# Substitutions in a nanobody against a Kazal-like domain

The target is a Kazal-like domain-containing protein from a Marinimicrobia bacterium.

Target sequence: MKRLCLISILLFVFACDDEDKKNCIDESKISDEQCIEIYDPVCGCDEKTYSNYCFAEKAGVTEWTKGKCN

Starting nanobody, numbered sequentially along the chain: DVQLVESGGGLVQAGGSLRVSCAASGRTDSLAAMGWFRQAPGKEREFVAAINLPSGSTYYADSVKGRFTISRDSAKNTVYLQMNSLKPEDTAVYYCAASERYSLSYIRKEEGYSYWGQGTQVTVSS

Predicted complex (target, then binder):
């Protein structure tokens, strides 16, 4: 697939974000560990909302902010 | 909307210990990370230590590992830097920093932090 690479200010959600999502997820940090079931959502750099920081980190997410994604 | 106030700096002899504190106020519920940086006279500000607030994970510059400990008191929105085995090279203004974003790539970098305190002077005499 051609890399559109909007390098422009626009949306980074096209084919180029495959590289960004790969950098967002560190596969060596993916785990099966149980997380506490407290709802305190974070928005991962993969643009997914996780129930709390633990679920994001368990999925290998390396960057997040407090709160739900849009 | 977040303010950081450092305290606890002072003069200490080499080999001694000192604890500096950083109190956060304002919209602190959004904070994901806090850290300490320092700037010696004539040098650029450098990373010292940081903590991921939800997870408690800590990060240290190599020059302070084993001597400094970052910790938190979540009830008071306060982060501490315990500095042991102090050396004259540790003399600097120590700045508290905070971020609403946790980033593994930026936790050790100034660019990872949006809020900064005014600094507290630590002077280590030989």
């Amino acid at each position: 697939m051609k890399r559109l690479c909007l390098i422009s200010i626009l949306l980074f959600v096209f084919a180029c974000d495959d590289e960004d999502k790969k950098n967002c997820i560190d596969e060596s940090k993916i785990s099966d560990e149980q997380c506490i079931e407290i709802y305190d959502p974070v928005c991962g750099c993969d643009e997914k909302t996780y129930s709390n920081y633990c679920f994001a980190e368990k999925a290998g997410v390396t960057e997040w902010t407090k709160g739900k994604c849009n | 909307d977040v303010q950081l106030v450092e305290s606890g700096g002072g003069l200490v002899q080499a080999g001694g210990s000192l604890r500096v504190s950083c109190a956060a106020s304002g919209r602190t519920d959004s904070l994901a990370a806090m850290g300490w940086f320092r700037q010696a006279p004539g040098k650029e500000r450098e990373f010292v230590a940081a903590i991921n607030l939800p997870s408690g994970s800590t990060y240290y510059a190599d020059s302070v590992k084993g001597r400094f400990t970052i910790s938190r008191d979540s009830a008071k929105n306060t982060v501490y830097l315990q500095m042991n085995s102090l050396k004259p090279e540790d003399t600097a203004v120590y700045y508290c920093a905070a971020s609403e974003r946790y980033s593994l790539s930026y936790i050790r970098k100034e660019e990872g932090y949006s809020y900064w305190g005014q600094g507290t002077q630590v002077t280590v005499s030989s």

All structures and binding outcomes here are computed, and none has been measured experimentally.

Mutant 1. The nanobody receives valine in place of Ala32 in CDR1 and phenylalanine in place of Leu104 in CDR3. Ala32 rests against the target's Trp64, while Leu104 packs against the target's Thr62 and shares a backbone hydrogen bond with it. Predicted recognition of the target is about the same, so the starting design remains the current lead. Val32 adds contact with the target's Lys66, and Phe104 keeps the backbone bond but shifts its packing to the target's Lys29. Both positions appear to have room for a larger side chain.

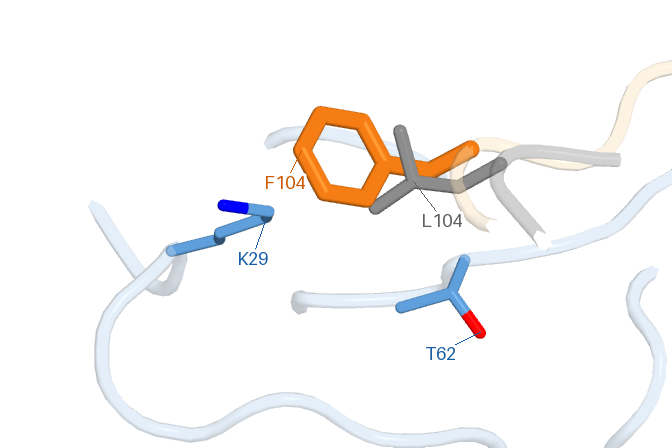
Phenylalanine in place of Leu104 near the target's Lys29 and Thr62, with the old side chain gray, the new one orange and target residues blue. Throughout, dashed lines are the polar contacts of just the one model drawn; only those that persist from model to model count as bonds in the text.

Mutant 2. Leucine goes in place of Asn52 in CDR2, and histidine in place of Ser103 in CDR3. The original residues hydrogen-bond to the target's Glu57 and Glu63, respectively. On this prediction, the pair would make binding much weaker, and it is dropped. No reliable binding pose emerges. Leucine cannot donate a side-chain hydrogen bond, and histidine may be too bulky for the serine's place, so both glutamates could lose a partner.

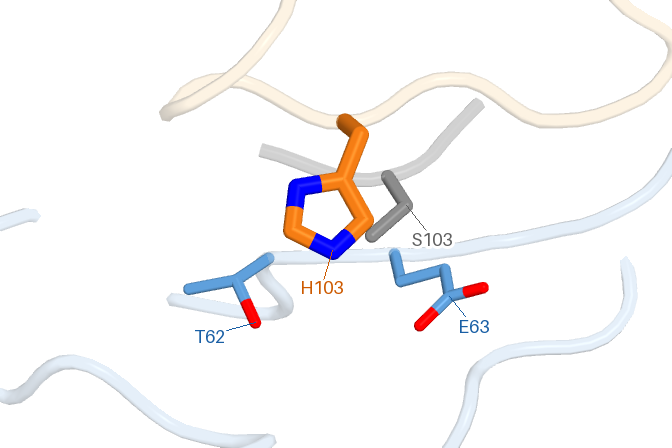
Histidine in place of Ser103, with the target's Thr62 and Glu63.

Mutant 3. This mutant has glutamate in place of Leu31, which only grazes the target's Lys66, and isoleucine in place of Pro54, which lies against the target's Tyr53 and Trp64. Modelled engagement is reduced relative to the current lead, which stays. The complex is too uncertain to read contacts from. Proline restrains a loop and fits well against aromatic rings, so its loss is a plausible cause, although the new charge could also matter.

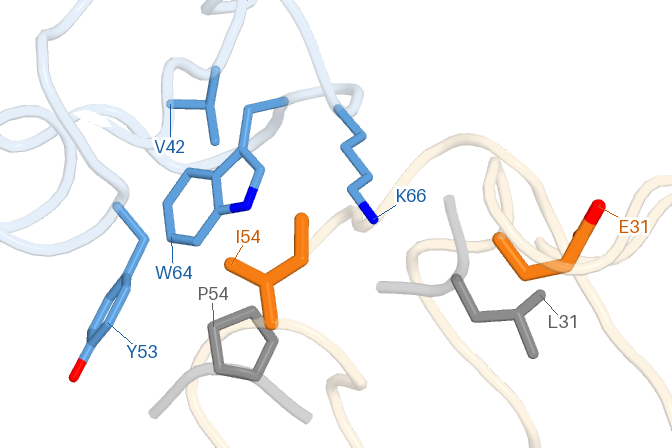
Isoleucine in place of Pro54 and glutamate in place of Leu31, with the target's Val42, Tyr53, Trp64 and Lys66.

Mutant 4. Valine in place of Ala32 is now paired with glycine in place of Ser55. The alanine touches the target's Trp64 and the serine its Tyr53. Compared with the current lead, this binder shows a loss of predicted affinity and is set aside. Its placement on the target is unresolved. Since Val32 is tolerated in mutant 1, suspicion falls on glycine, which removes a side chain and may loosen CDR2.

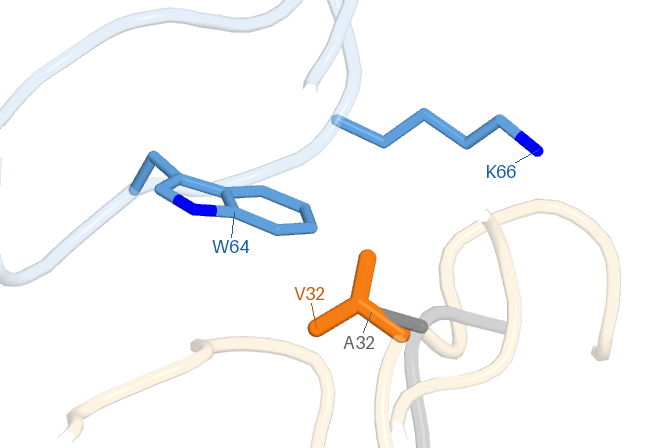
Valine in place of Ala32, with the target's Trp64 and Lys66.

Mutant 5. The substitutions are lysine in place of Arg101 and asparagine in place of Ser103. Arg101 packs against the target's Glu63 and Thr65 and forms a salt bridge with that glutamate, to which Ser103 also hydrogen-bonds. The modelled complex seems far more loosely bound, and neither change is kept. There is no dependable pose. Lysine retains the charge but lacks arginine's flat, branched tip, and asparagine is larger than serine, so together they may upset the fit around Glu63.

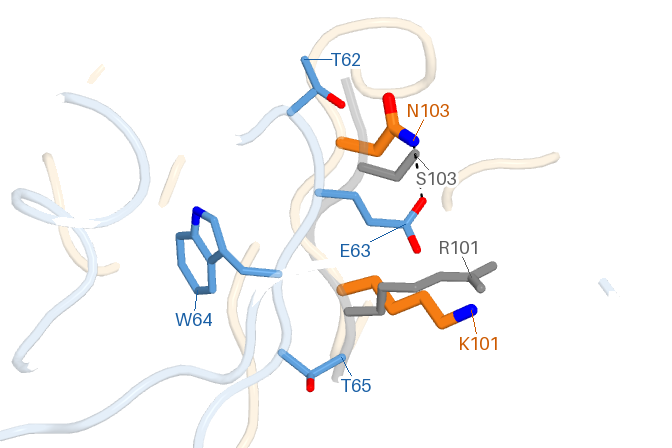
Lysine in place of Arg101 and asparagine in place of Ser103, with the target's Thr62, Glu63, Trp64 and Thr65.

Mutant 6. Threonine goes in place of Ser55, beside the target's Tyr53, and proline in place of Tyr102. That tyrosine both packs against the target's Trp64 and pairs with its backbone. Checked in silico, this looks like a major downgrade, leaving the current lead unchanged. The nanobody finds no convincing position. Proline has neither an aromatic ring nor a backbone NH, so it probably disrupts the pairing with the target's strand; threonine's share is unknown.

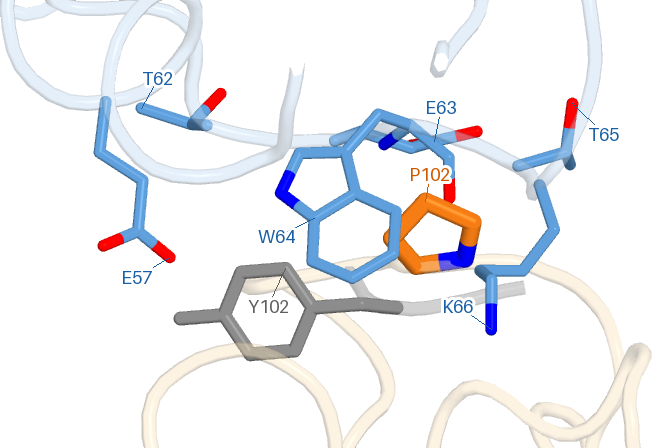
Proline in place of Tyr102, overlaid on the earlier design's pose, with the target's Glu57 and Thr62 through Lys66.

Mutant 7. The nanobody takes valine in place of Ala33, which has no persistent target contact, and glutamine in place of Asn52, which hydrogen-bonds to the target's Glu57. Predicted recognition is better, and this mutant becomes the current lead with both substitutions. Gln52 keeps the hydrogen bond and also packs against the target's Trp64, probably thanks to its extra methylene. Val33 still makes no steady contact but could help indirectly by supporting the loops, so the credit cannot be divided.

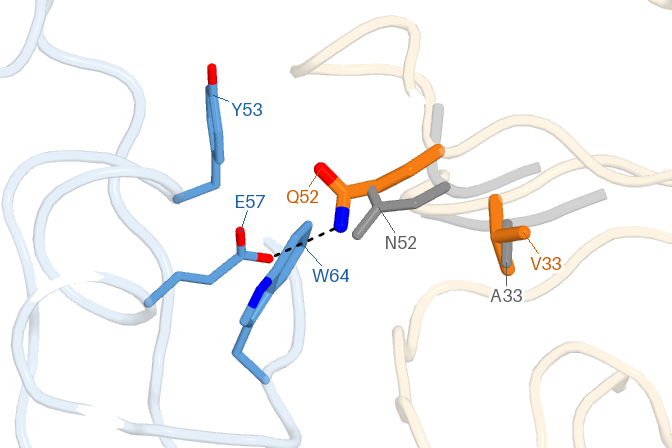
Glutamine in place of Asn52 and valine in place of Ala33, with the target's Tyr53, Glu57 and Trp64.

Mutant 8. Serine goes in place of Gln52, the partner of the target's Glu57 and Trp64, and proline in place of Leu104. In the current lead, that leucine touches the target's Lys29 and Thr62 and bonds to the Thr62 backbone. These changes would make binding much weaker on this prediction, and both are discarded. No trustworthy pose results. Serine may be too short to reach Glu57, while proline may spoil the backbone bond at 104.

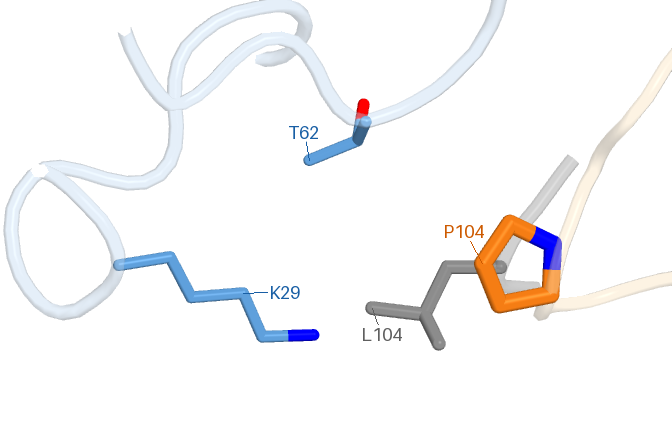
Proline in place of Leu104, with the target's Lys29 and Thr62.

Mutant 9. Here histidine stands in place of Tyr102 and isoleucine in place of Leu104, the residues whose backbones pair with the target's Trp64 and Thr62. Computed engagement is sharply reduced, so the current lead stays. The model cannot settle on a complex. Histidine offers a smaller, more polar ring for packing against Trp64, and isoleucine branches next to the backbone; either might disturb this closely paired stretch.

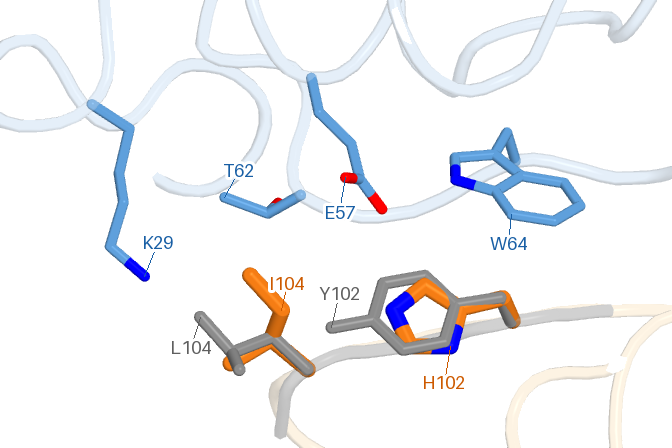
Histidine in place of Tyr102 and isoleucine in place of Leu104, with the target's Lys29, Glu57, Thr62 and Trp64.

Mutant 10. This mutant carries isoleucine in place of Leu31, at the fringe near the target's Lys66, and asparagine in place of Tyr102, against the target's Trp64. It shows a large loss of predicted affinity relative to the current lead and is not retained. Its binding arrangement is undetermined. Losing the aromatic ring at a central position seems a likelier cause than exchanging similar side chains at the edge.

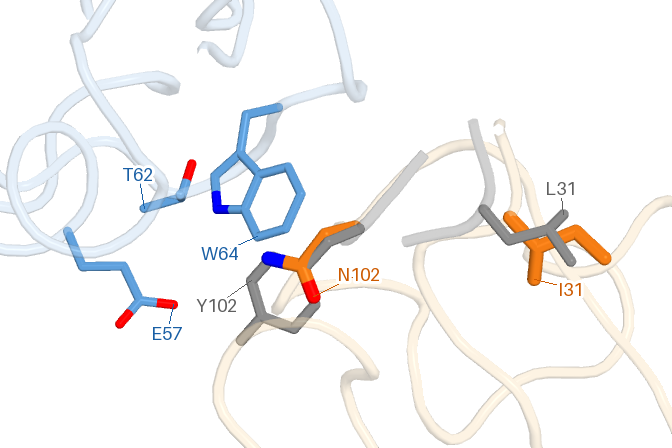
Asparagine in place of Tyr102 and isoleucine in place of Leu31, with the target's Glu57, Thr62 and Trp64.

Mutant 11. Phenylalanine goes in place of Tyr102, the partner of the target's Trp64, and threonine in place of Ser103, which in the current lead simply packs against the target's Glu63. The predicted complex seems much more loosely bound, and the pair is dropped. Yet Phe102 keeps both packing and backbone bond, and Thr103 even adds a hydrogen bond to Glu63. The contacts do not explain this result.

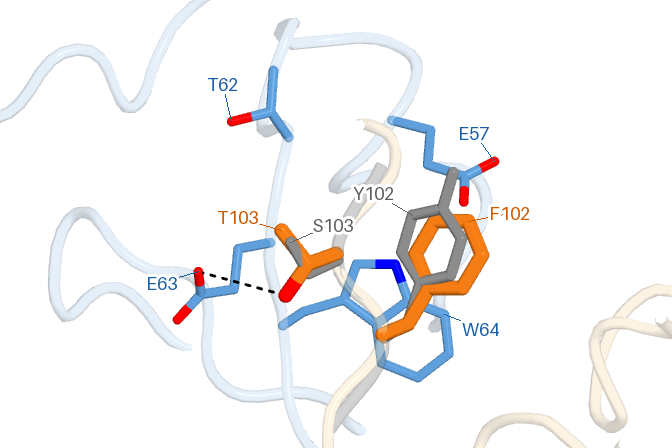
Phenylalanine in place of Tyr102 and threonine in place of Ser103, with the target's Glu57, Thr62, Glu63 and Trp64.

Mutant 12. Phenylalanine appears twice, in place of Gln52 and in place of Tyr102. Both original residues touch the target's Trp64, and Gln52 also bonds to its Glu57. In silico, this looks like a severe downgrade, so the current lead holds. No credible pose is found. Phe102 still permits one in mutant 11, which suggests that a bulky ring at 52, unable to hydrogen-bond to Glu57, adds to the damage.

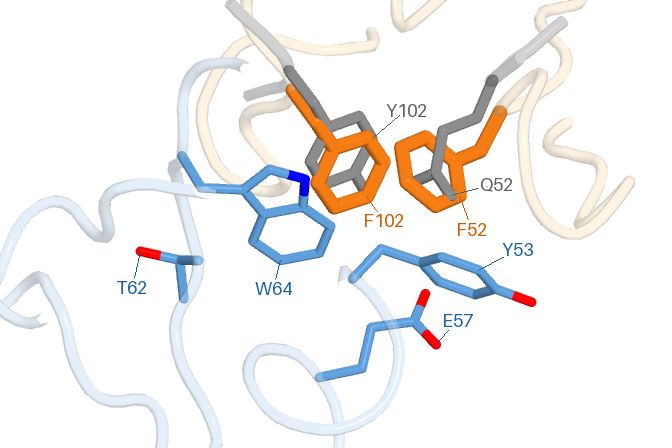
Phenylalanine in place of both Gln52 and Tyr102, with the target's Tyr53, Glu57, Thr62 and Trp64.

Mutant 13. The substitutions are serine in place of Pro54, which contacts the target's Tyr53 and Trp64, and phenylalanine in place of Leu104, which contacts its Lys29 and Thr62. Predicted recognition is poorer, and neither is carried forward. Ser54 touches Tyr53 but loses Trp64, while Phe104 retains Lys29 and the backbone bond but no longer packs against Thr62. Because Phe104 is tolerated in mutant 1, losing proline is the likelier cause.

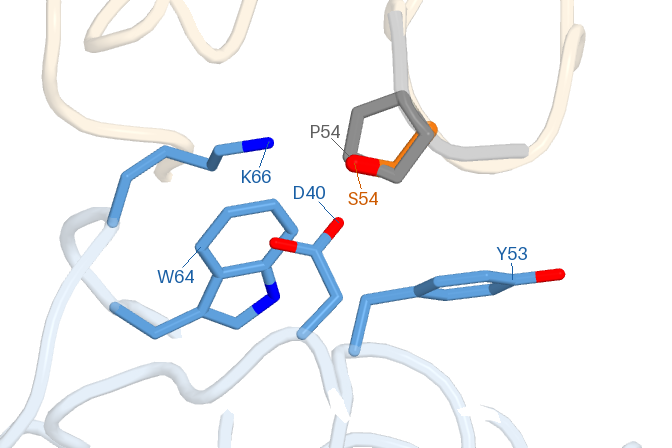
Serine in place of Pro54, with the target's Asp40, Tyr53, Trp64 and Lys66.

Mutant 14. Arginine goes in place of Pro54, against the target's Tyr53 and Trp64, and lysine in place of Arg101, the salt-bridge partner of its Glu63. By prediction, binding would be weaker, so the current lead is kept. Arg54 touches both rings and gains a salt bridge with the target's Asp40, but sits near the like charge of its Lys66. Lys101 loses Glu63 and touches only the target's Thr65. The new salt bridge apparently cannot offset these costs.

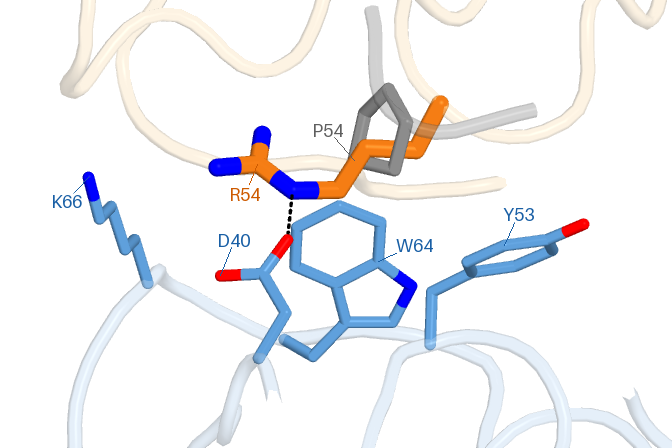
Arginine in place of Pro54, with the target's Asp40, Tyr53, Trp64 and Lys66.

Mutant 15. This mutant has phenylalanine in place of Tyr102, beside the target's Trp64, and glycine in place of Leu104, beside its Lys29 and Thr62. Modelled engagement is reduced relative to the current lead, and both are left behind. The two backbone bonds and the ring packing survive, but position 104 loses its side-chain contacts. Glycine's flexibility may be costly, as may the missing tyrosine hydroxyl, since every mutant with Phe102 fares worse.

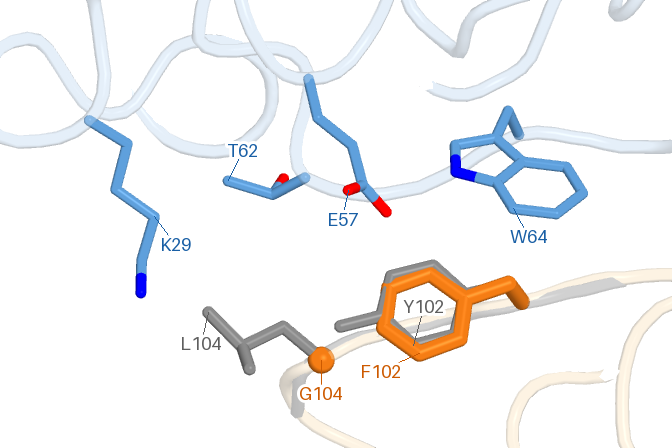
Phenylalanine in place of Tyr102 and glycine in place of Leu104, with the target's Lys29, Glu57, Thr62 and Trp64.

Mutant 16. CDR3 receives threonine in place of Glu100 and serine in place of Leu104. Their backbones pair with the target's Lys66 and Thr62, respectively, and the leucine also packs against its Lys29 and Thr62. This binder shows a gain in predicted affinity and becomes the current lead with both changes. Both backbone bonds persist, and Ser104 trades its packing for an additional hydrogen bond to the Thr62 backbone. That bond may secure the end of the pairing, while Thr100 suits an extended strand and removes a negative charge facing an acidic target. Either could contribute.

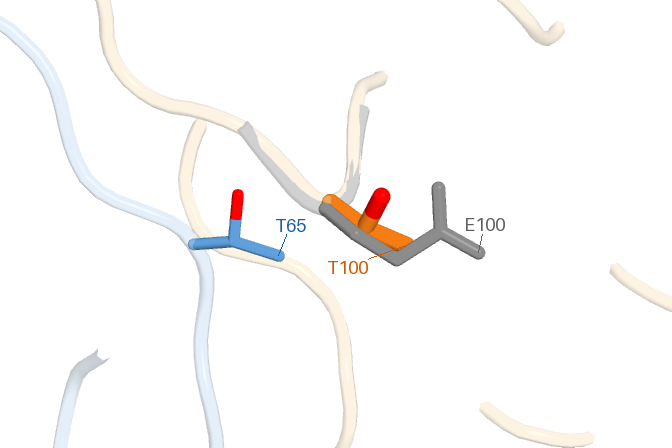
Threonine in place of Glu100, with the target's Thr65.

Mutant 17. Methionine goes in place of Gln52, which contacts the target's Glu57 and Trp64, and glutamate in place of Thr100, whose backbone bonds to its Lys66. The computed complex seems far more loosely bound, so the current lead stands. Met52 packs against the target's Tyr53 and Trp64 without bonding to Glu57. Glu100 only brushes target residues 64 to 66, although the nanobody's Arg101 gains contact with Thr65. The two lost hydrogen bonds probably outweigh the added packing.

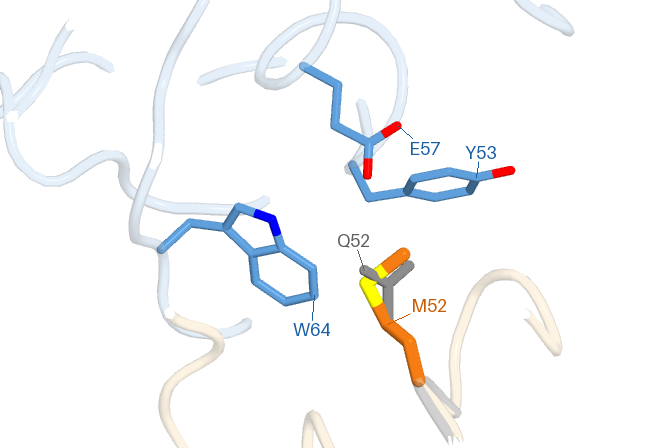
Methionine in place of Gln52, with the old binder overlaid on the new pose, near the target's Tyr53, Glu57 and Trp64.

Mutant 18. The substitutions are asparagine in place of Asp29 in CDR1, which has a backbone hydrogen bond with the target's Lys66, and arginine in place of Tyr102, which pairs with its Trp64. Checked in silico, this looks like a steep downgrade and is not adopted. No well-defined pose remains. A flexible, charged arginine probably substitutes poorly for the ring, and removing a negative charge near Lys66 could also hurt.

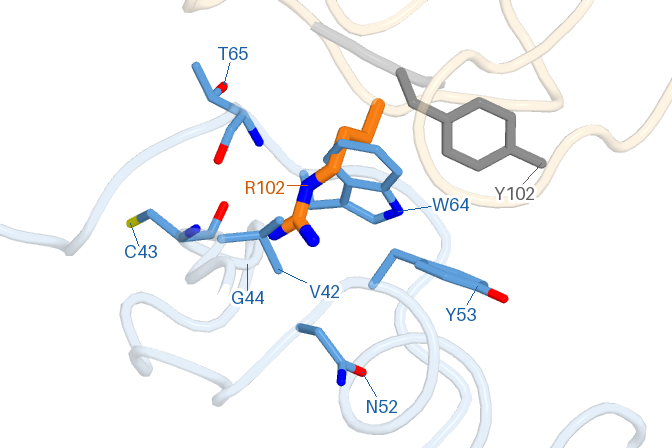
Arginine in place of Tyr102, overlaid on the earlier design's pose, with target residues including Tyr53, Trp64 and Thr65.

The best design overall is mutant 16, which carries Val33, Gln52, Thr100 and Ser104. Its predicted binding is far better than that of the starting design, and its modelled interface is moderately confident.

Final sequence: DVQLVESGGGLVQAGGSLRVSCAASGRTDSLAVMGWFRQAPGKEREFVAAIQLPSGSTYYADSVKGRFTISRDSAKNTVYLQMNSLKPEDTAVYYCAASTRYSSSYIRKEEGYSYWGQGTQVTVSS

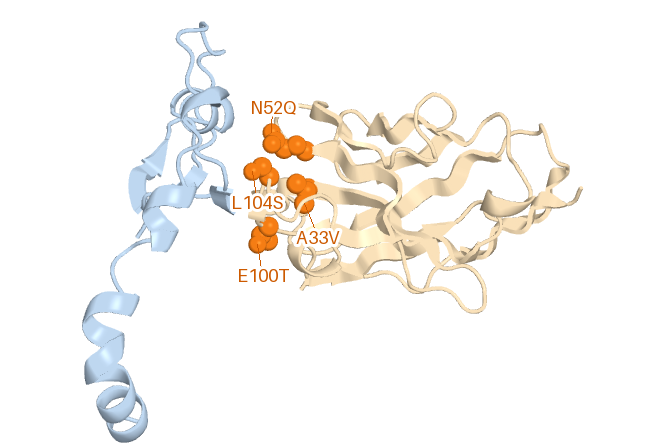
The whole final complex, with the target pale blue, the nanobody pale orange and side chains that differ from the start as orange spheres.

The predictions favor a CDR3 that runs alongside the target's strand and adjoining loop, with nanobody positions 100, 102 and 104 pairing through their backbones with the target's Lys66, Trp64 and Thr62. The preferred side chains are threonine at 100, tyrosine at 102 to pack against Trp64, and a small hydrogen-bonding serine at 104, with Arg101 and Ser103 meeting the target's Glu63.

In CDR2, they favor an amide at 52 that reaches the target's Glu57, ideally glutamine, which also touches Trp64. Pro54 and Ser55 cover the target's Tyr53, with the proline reaching Trp64 as well. In CDR1, Asp29 meets Lys66 and a small hydrophobic residue at 32 meets Trp64, while Val33 accompanies a predicted gain without steady target contact.

The predictions argue against proline in the paired stretch of CDR3, hydrophobic residues at 52, lysine at 101, larger residues at 103, and the replacements tried for Pro54, Ser55 and Tyr102. Because every mutant changes two residues, these preferences are inferences from pairs.